The target is the RsmF rRNA methyltransferase first C-terminal domain-containing protein from Eubacteriales.

Target sequence: PFKPEKPAKPCKEWLEFAGKYFPALADRPLLKAGELLLLPPETPLPPHKLRVMRCGVAAGTVQKNRFVPAHHLFTAFGHTCTNQERLTLDDERTAAWLRGEEIEARTAENGWCCVLVDGFSLGAGKVSGGKVKNHYPKALRNLK

Starting minibinder sequence: MKVEIFWIEFLNKKGREIESKLVAIRGKSEDELLERALRRAQRLGRRYGAKYALVTDENGLQFLLEIMDPEDLENN

Backbone model:
């Protein structure tokens, strides 16, 4: 059920998204596995004793003519995101974010943003109405 | 000696998650850490009856591994 990776053709939706939020990534080559767009690793894959079918950072998908970013794009490259909500470890919003709650937007503008704690990316948020909505995956939020 | 945490999602043949684990891997280099993480995913995948494992490192880089029969591994 998993498609092999192949070079992705130019994609307007990715270029518009990356130009706005991740300009350092806009010129990087893309791979496509099914509908998923991926950013390839910069270094060669290690030893080949195992059957690794695909390798890269998931960038996202195109849905209804708009780019929907993947969570891991923000965890991998969020420090370069143009729209950031920066928290510190002792910020009361940090605990709320890790519980999966919305937090107040204090620096990020409307649109996609990266939420960081002490410079470390916690993933994607979506800002509207003065709030950062939590797009942190439930599985990662419940790390036991 | 370095330690890195990997997230491993185990998938059936339809690509549906059947199990997931956080594993701590020890190694002397990033290459050794990854190799050990992939080997761990292979062994756990067999135990769980998974067809695939999606291994994610601390930087979000993902490796989609097809779980192999021990006889197939021996032939590599």
């Amino acid at each position: 059920p998993f498609k092999p990776e192949k070079p992705a053709k130019p994609c307007k939706e990715w270029l518009e998204f990356a130009g706005k939020y991740f300009p350092a990534l806009a010129d990087r080559p893309l791979l496509k596995a099914g509908e998923l767009l991926l950013l390839p690793p910069e270094t060669p894959l290690p030893p080949h004793k195992l059957r690794v079918m695909r390798c890269g950072v998931a960038a996202g998908t195109v849905q209804k003519n708009r780019f929907v970013p993947a969570h891991h794009l923000f965890t991998a490259f969020g420090h370069t995101c143009t729209n950031q909500e920066r928290l510190t470890l002792d910020d009361e919003r940090t605990a709320a974010w890790l519980r999966g709650e919305e937090i107040e937007a204090r620096t990020a503008e409307n649109g996609w943003c990266c939420v960081l704690v002490d410079g470390f990316s916690l993933g994607a948020g979506k800002v509207s109405g003065g709030k950062v909505k939590n797009h942190y995956p439930k599985a990662l939020r419940n790390l036991k | 000696m370095k330690v890195e945490i990997f997230w491993i999602e185990f998938l059936n043949k339809k690509g549906r998650e059947i199990e997931s684990k956080l594993v701590a891997i020890r190694g002397k280099s990033e290459d050794e850490l990854l190799e050990r993480a992939l080997r761990r995913a292979q062994r756990l995948g067999r135990r769980y009856g998974a067809k695939y494992a999606l291994v994610t490192d601390e930087n979000g880089l993902q490796f989609l591994l097809e779980i192999m029969d021990p006889e197939d591994l021996e032939n590599n």

All structures and binding effects described here are computed predictions, not measurements.

## Trial 1

The binder edits p.Tyr52Lys and p.Glu66Tyr push predicted binding sharply downward. In the starting design, binder Tyr52 rests against target Pro1, Phe2 and Met53, while binder Glu66 forms a salt bridge with target Arg51. The variant cannot be placed reliably, perhaps because it gives up both that aromatic packing and the charge pair. The starting design remains the current lead.

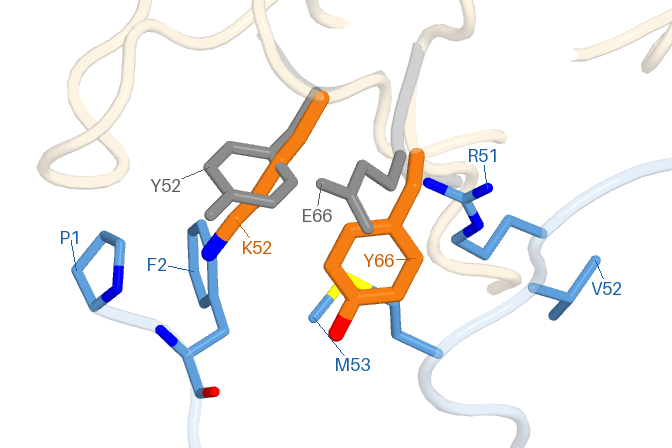
Edits p.Tyr52Lys and p.Glu66Tyr are overlaid on the earlier pose, with old side chains gray, new ones orange, and target residues including Phe2, Arg51 and Met53 blue. Each close-up shows one of several predicted models, with close polar atoms joined by dashes; the text counts only contacts that most of the models share.

## Trial 2

With p.Tyr52Gln and p.Leu61Gln, the binder is expected to bind less tightly. Binder position 52 keeps target Phe2 but loses Pro1 and Met53, and position 61 keeps target Pro41 but loses Gly56 and Val57. Polar glutamine probably covers these largely nonpolar patches poorly. Neither edit is kept.

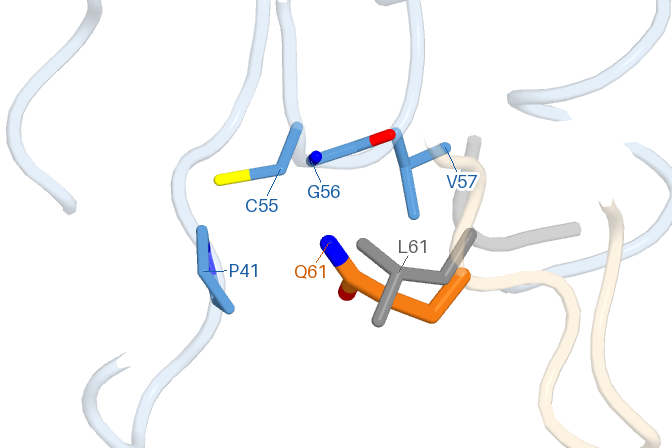
Edit p.Leu61Gln is shown with target Pro41, Gly56 and Val57.

## Trial 3

With p.Tyr52Ile and p.Gly60Asn, modelled binding goes down. Binder Ile52 reaches only target Phe2, and binder Asn60 loses the glycine's glancing contacts with target Val57, His72, Thr75 and Ala76. The binder also shifts, bringing its Trp7 onto target His71, His72 and Pro137 while giving up packing against target Pro41, Leu45 and Leu50. Hydrophobicity alone may be insufficient at position 52, although either edit could be responsible. The current lead stands.

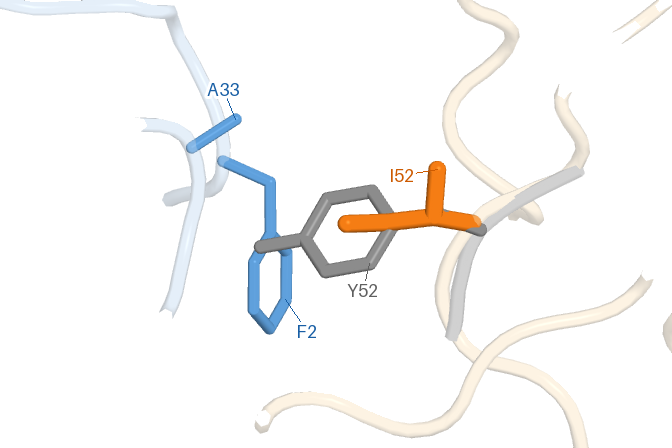
Edit p.Tyr52Ile appears near target Phe2 and Ala33, with the old binder overlaid on the new pose.

## Trial 4

Once p.Leu38Phe, p.Gln42Glu and p.Phe63Met are introduced, binding is expected to decrease relative to the current lead. Binder Phe38 gains packing against target His48, Leu50 and Val52. However, binder Glu42 only grazes target Leu50, binder Met63 lacks the ring's contact with target Val52, and binder Leu65 leaves target Leu50 and Arg51. These losses appear to outweigh the gains, and the edits are dropped.

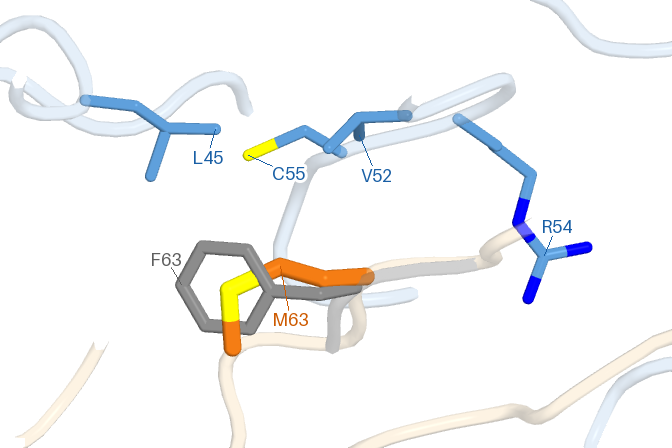
Edit p.Phe63Met is shown with target Leu45, Val52 and Cys55.

## Trial 5

Together, p.Glu35Arg, p.Arg39His and p.Glu66Asp strengthen predicted binding to the target. On the binder's first helix, Arg35 now brushes target Pro46 and Pro47, and His39 settles against target Leu50, which the arginine scarcely reached. Binder Asp66 preserves both the salt bridge and the backbone hydrogen bond to target Arg51, so the shorter acid seems sufficient. Closer helix contact may explain the gain, despite some lost packing along the binder's fourth strand. This variant becomes the current lead.

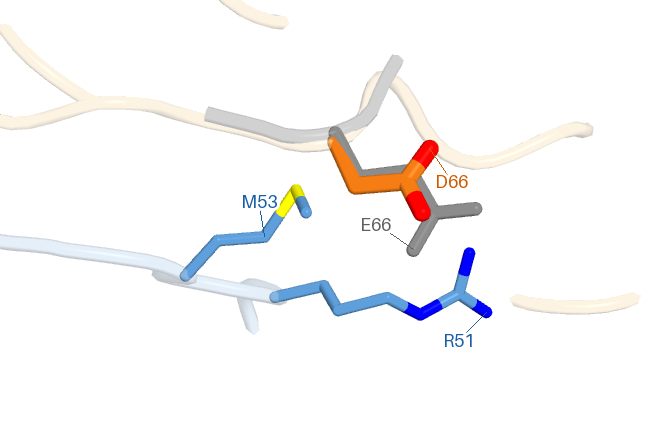
Edit p.Glu66Asp is shown with target Arg51 and Met53.

## Trial 6

The edits p.Leu34Val, p.Leu38Ile and p.Asp72Glu push predicted binding upward. Binder Val34 largely withdraws from target Leu45 and Pro46, while binder Ile38 replaces light contacts with packing against target His48 and Leu50. Binder Glu72 maintains a salt bridge to target Arg51, and binder Asn59 gains a backbone hydrogen bond with target Ala76. The reshaped helix face may seat the binder better, though no edit is isolated. All three enter the current lead.

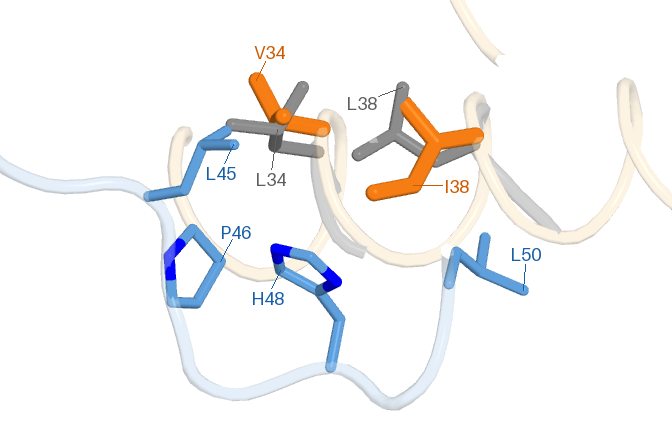
Edits p.Leu34Val and p.Leu38Ile are shown with target Leu45, Pro46, His48 and Leu50.

## Trial 7

With p.Val34Phe, p.Ile38Tyr and p.Gln62Val, the binder is expected to bind much less tightly. Each new residue finds partners: Phe34 meets target His48 and Leu50, Tyr38 hydrogen-bonds to the backbone of target Arg51, and Val62 touches target Leu36, Leu38 and Ala58. Yet the binder moves, separating its Leu11, Asp31 and His39 from target Phe2, Pro46 and Leu50, respectively. The bulky rings may buy local contacts at the expense of overall fit. The edits are discarded.

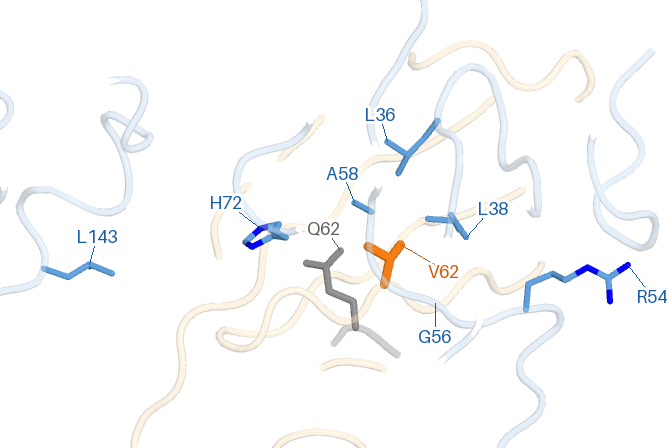
Edit p.Gln62Val is shown with target Leu36, Leu38, Gly56 and Ala58.

## Trial 8

With p.Gln42Met, p.Leu54Tyr and p.Leu64Ala, computed binding goes down steeply. In the current lead, Leu64 lies against target Phe2, Met53 and Arg54 and pairs its backbone with the latter two. Alanine removes most of that side chain, plausibly leaving the strand pairing unsupported. No dependable complex emerges, so the changes beside target Leu50 (binder position 42) and Arg54 (binder position 54) may also contribute. The current lead is retained.

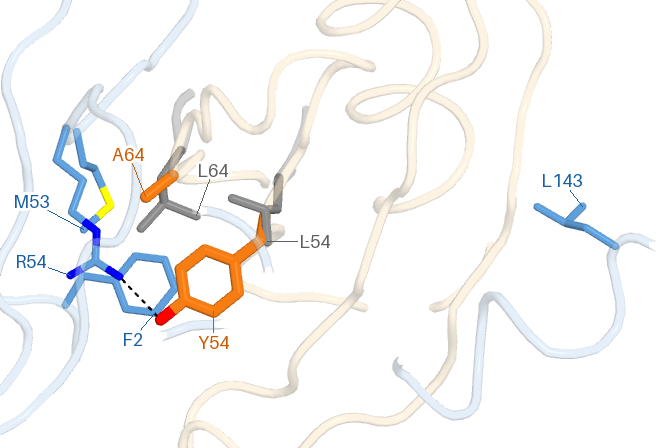
Edits p.Leu64Ala and p.Leu54Tyr are shown with target Phe2, Met53, Arg54 and Leu143.

## Trial 9

Once p.Asp31Met and p.Asn59Trp are introduced, binding is expected to increase relative to the current lead. Binder Asp31 packs only against target Pro46, whereas Met31 spans target Thr43, Leu45 and Pro46. A flexible, nonpolar chain probably suits this loop better than a short acid, and binder Val34 and Arg35 also gain packing there. Binder Trp59 keeps the backbone hydrogen bond to target Ala76 and adds one from its backbone to target Thr75. Both edits join the current lead and share the credit.

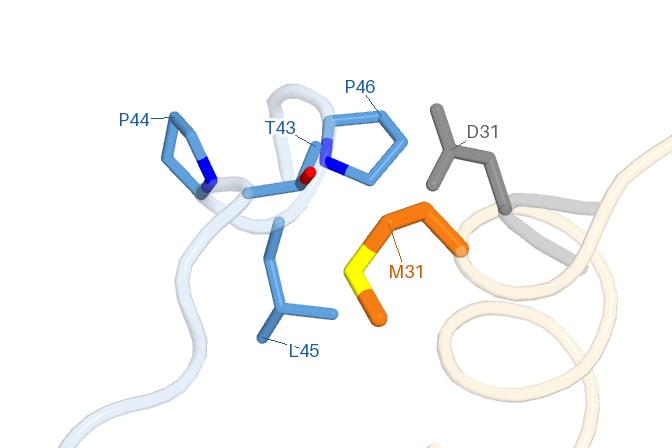
Edit p.Asp31Met is shown with target Thr43, Leu45 and Pro46.

## Trial 10

Together, p.Met31Phe, p.Gln42Phe and p.Leu61Val greatly weaken predicted binding. The variant has no trustworthy placement, so its contacts are unknown. Rigid rings may fit poorly where binder Met31 and Gln42 meet the target loop from Thr43 to Leu50, and valine may be too short to replace binder Leu61 against target Pro41, Gly56 and Val57. None is carried forward.

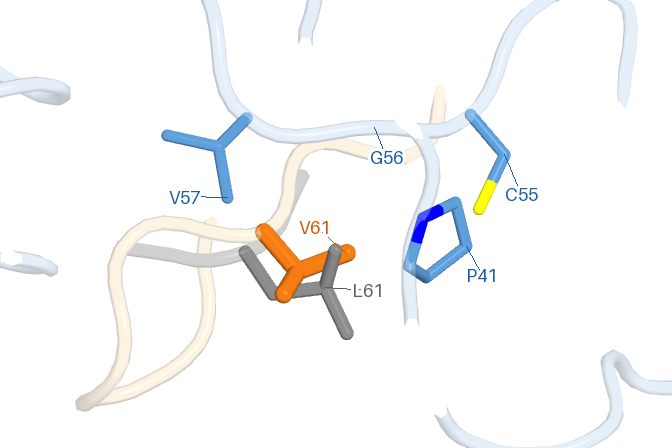
Edit p.Leu61Val is shown with target Pro41, Gly56 and Val57.

## Trial 11

The edits p.Tyr52Gln, p.Leu64Glu and p.Asn76Leu push modelled binding far downward. Binder Tyr52 and Leu64 both cover target Phe2 and Met53, where burying polar or charged replacements is probably costly. Leucine also cannot reproduce the side-chain hydrogen bond from binder Asn76 to the backbone of target Lys49. No reliable structure is available to separate these effects, and the current lead stands.

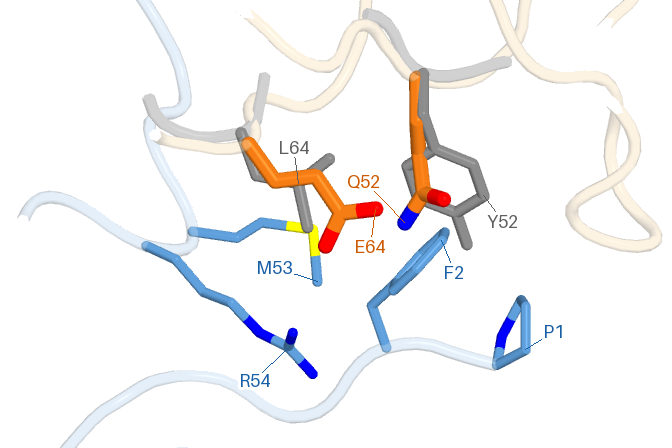
Edits p.Leu64Glu and p.Tyr52Gln are overlaid on the earlier pose beside target Pro1, Phe2, Met53 and Arg54.

## Trial 12

With p.Arg35Tyr, p.Ile38Leu and p.Phe63Trp, the binder is expected to bind less tightly. Binder Tyr35 touches target Pro46 and His48 but lacks the arginine's hydrogen bond to the backbone of target Pro47. Restoring binder Leu38 loosens contact with target Leu50, consistent with isoleucine's shape fitting better. Binder Trp63, although larger, keeps target Cys55 and loses Leu45. The edits are dropped.

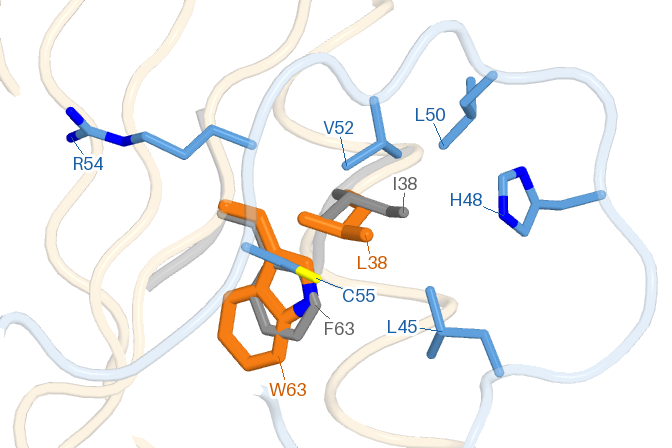
Edits p.Phe63Trp and p.Ile38Leu are shown with target Leu45, Leu50 and Cys55.

## Trial 13

With p.Phe63Gln, p.Leu73Ile and p.Asn76Leu, predicted binding falls sharply. Binder Gln63 trades target Leu45 for Val52, binder Ile73 loses a faint contact with target Leu50, and binder Leu76 touches target Lys49 without the asparagine's hydrogen bonds. Binder Met31, Val34 and Arg35 also lose packing, suggesting that the phenylalanine may help hold the target loop against the helix. The current lead is unchanged.

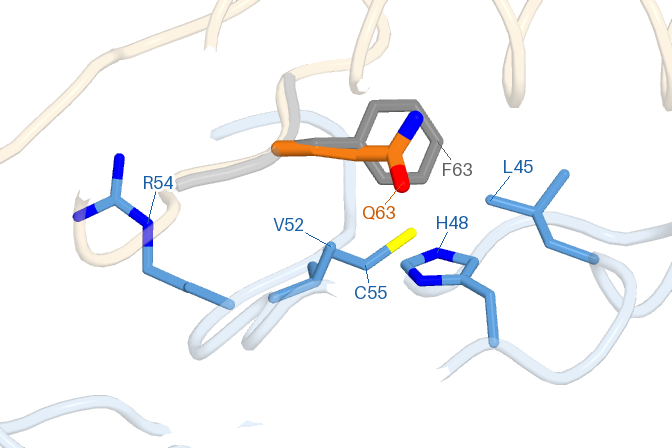
Edit p.Phe63Gln is shown with target Leu45, Val52 and Cys55.

## Trial 14

Once p.Tyr52Arg and p.Gln62Tyr are introduced, binding is expected to decrease greatly relative to the current lead. Arginine would bring charge to nonpolar target Phe2 and Met53. Binder Gln62 bonds to target Gly56 through its backbone, which tyrosine could also do, although the ring might crowd the paired strands. The variant's placement is too uncertain to confirm either explanation, and it is set aside.

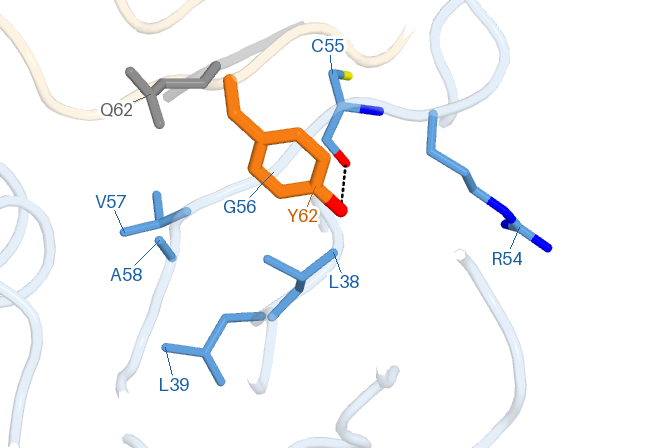
Edit p.Gln62Tyr is shown with target Leu38, Arg54, Gly56 and Ala58.

## Trial 15

Together, p.Thr56Ile, p.Phe63Tyr and p.Leu64Phe severely weaken computed binding. Binder Thr56 only skims target His72, whereas the other two positions are central to the interface. Binder Tyr63 would add a hydroxyl near target Leu45 and Cys55, and binder Phe64 may overfill the space beside target Phe2 and Met53. Without a credible bound structure, these remain inferences. The current lead is retained.

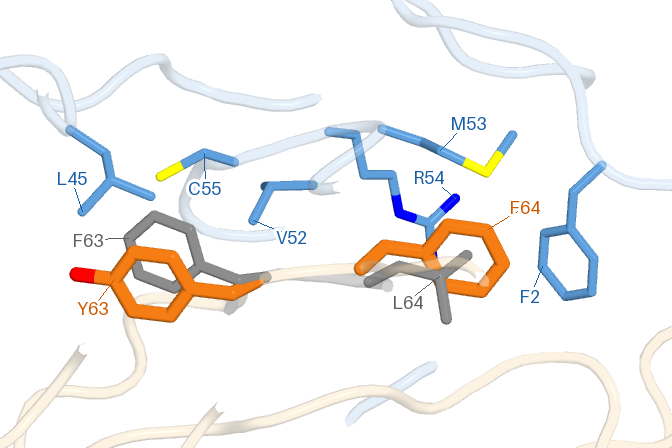
Edits p.Leu64Phe and p.Phe63Tyr are shown with target Phe2, Leu45, Met53 and Cys55.

## Trial 16

The edits p.Phe63Lys and p.Asp66Glu push predicted binding steeply downward, leaving no well-defined complex. Binder Glu66 makes the same contacts in the starting design as Asp66 does later, so lysine is the likelier cause: it would place a charge against hydrophobic target Leu45 and Cys55. Neither edit is kept.

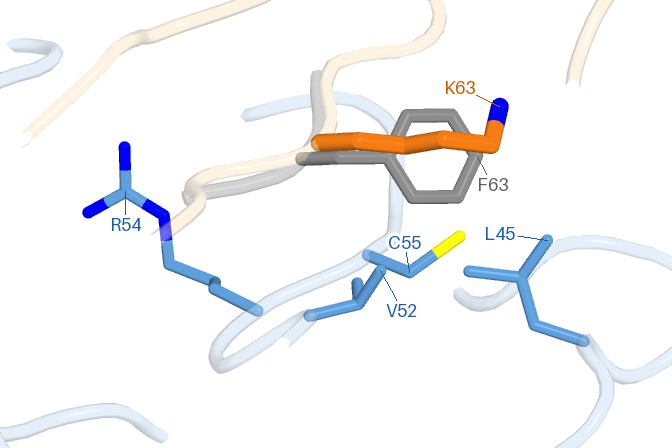
Edit p.Phe63Lys is shown with target Leu45, Val52, Arg54 and Cys55.

## Final design

The best design comes from trial 9 and also carries the edits of trials 5 and 6. It is predicted to bind far better than the starting design, with a confidently modelled interface.

Final sequence: MKVEIFWIEFLNKKGREIESKLVAIRGKSEMELVRRAIHRAQRLGRRYGAKYALVTDEWGLQFLLDIMDPEELENN

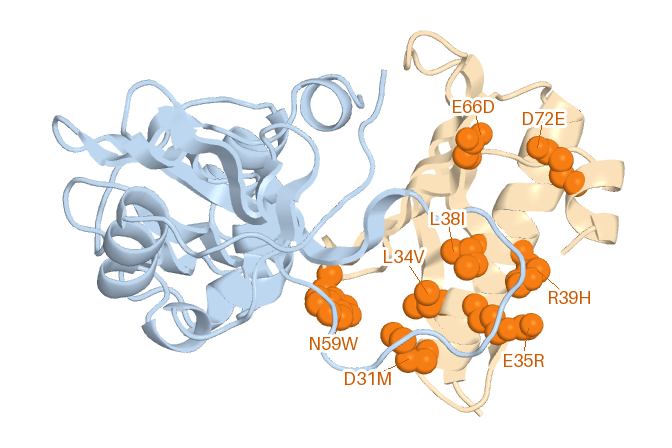
The final complex shows the target in pale blue and the binder in pale orange, with side chains that differ from the start as orange spheres.

## What the predictions favor

Because edits always come in groups, individual preferences are inferred. The predictions favor a binder strand whose backbone pairs with the target between Arg51 and Gly56, supported by closely fitted hydrophobic side chains at binder Leu61, Phe63 and Leu64. Binder Tyr52 covers target Pro1, Phe2 and Met53, and acids at binder positions 66 and 72 complement target Arg51.

Against the target loop from Thr43 to Leu50, they favor a binder helix with flexible, nonpolar Met31, compact Val34 and Ile38, hydrogen-bonding Arg35, and His39 and Gln42 beside target Leu50. Binder Trp59 and Asn76 supply further hydrogen bonds.

The predictions argue against polar or charged replacements at binder positions 52, 61, 63 and 64, and even nonpolar changes of size there appear only in poorer designs. They also disfavor large aromatic rings at binder positions 31, 34, 35, 38 and 42, even when those rings add local contacts.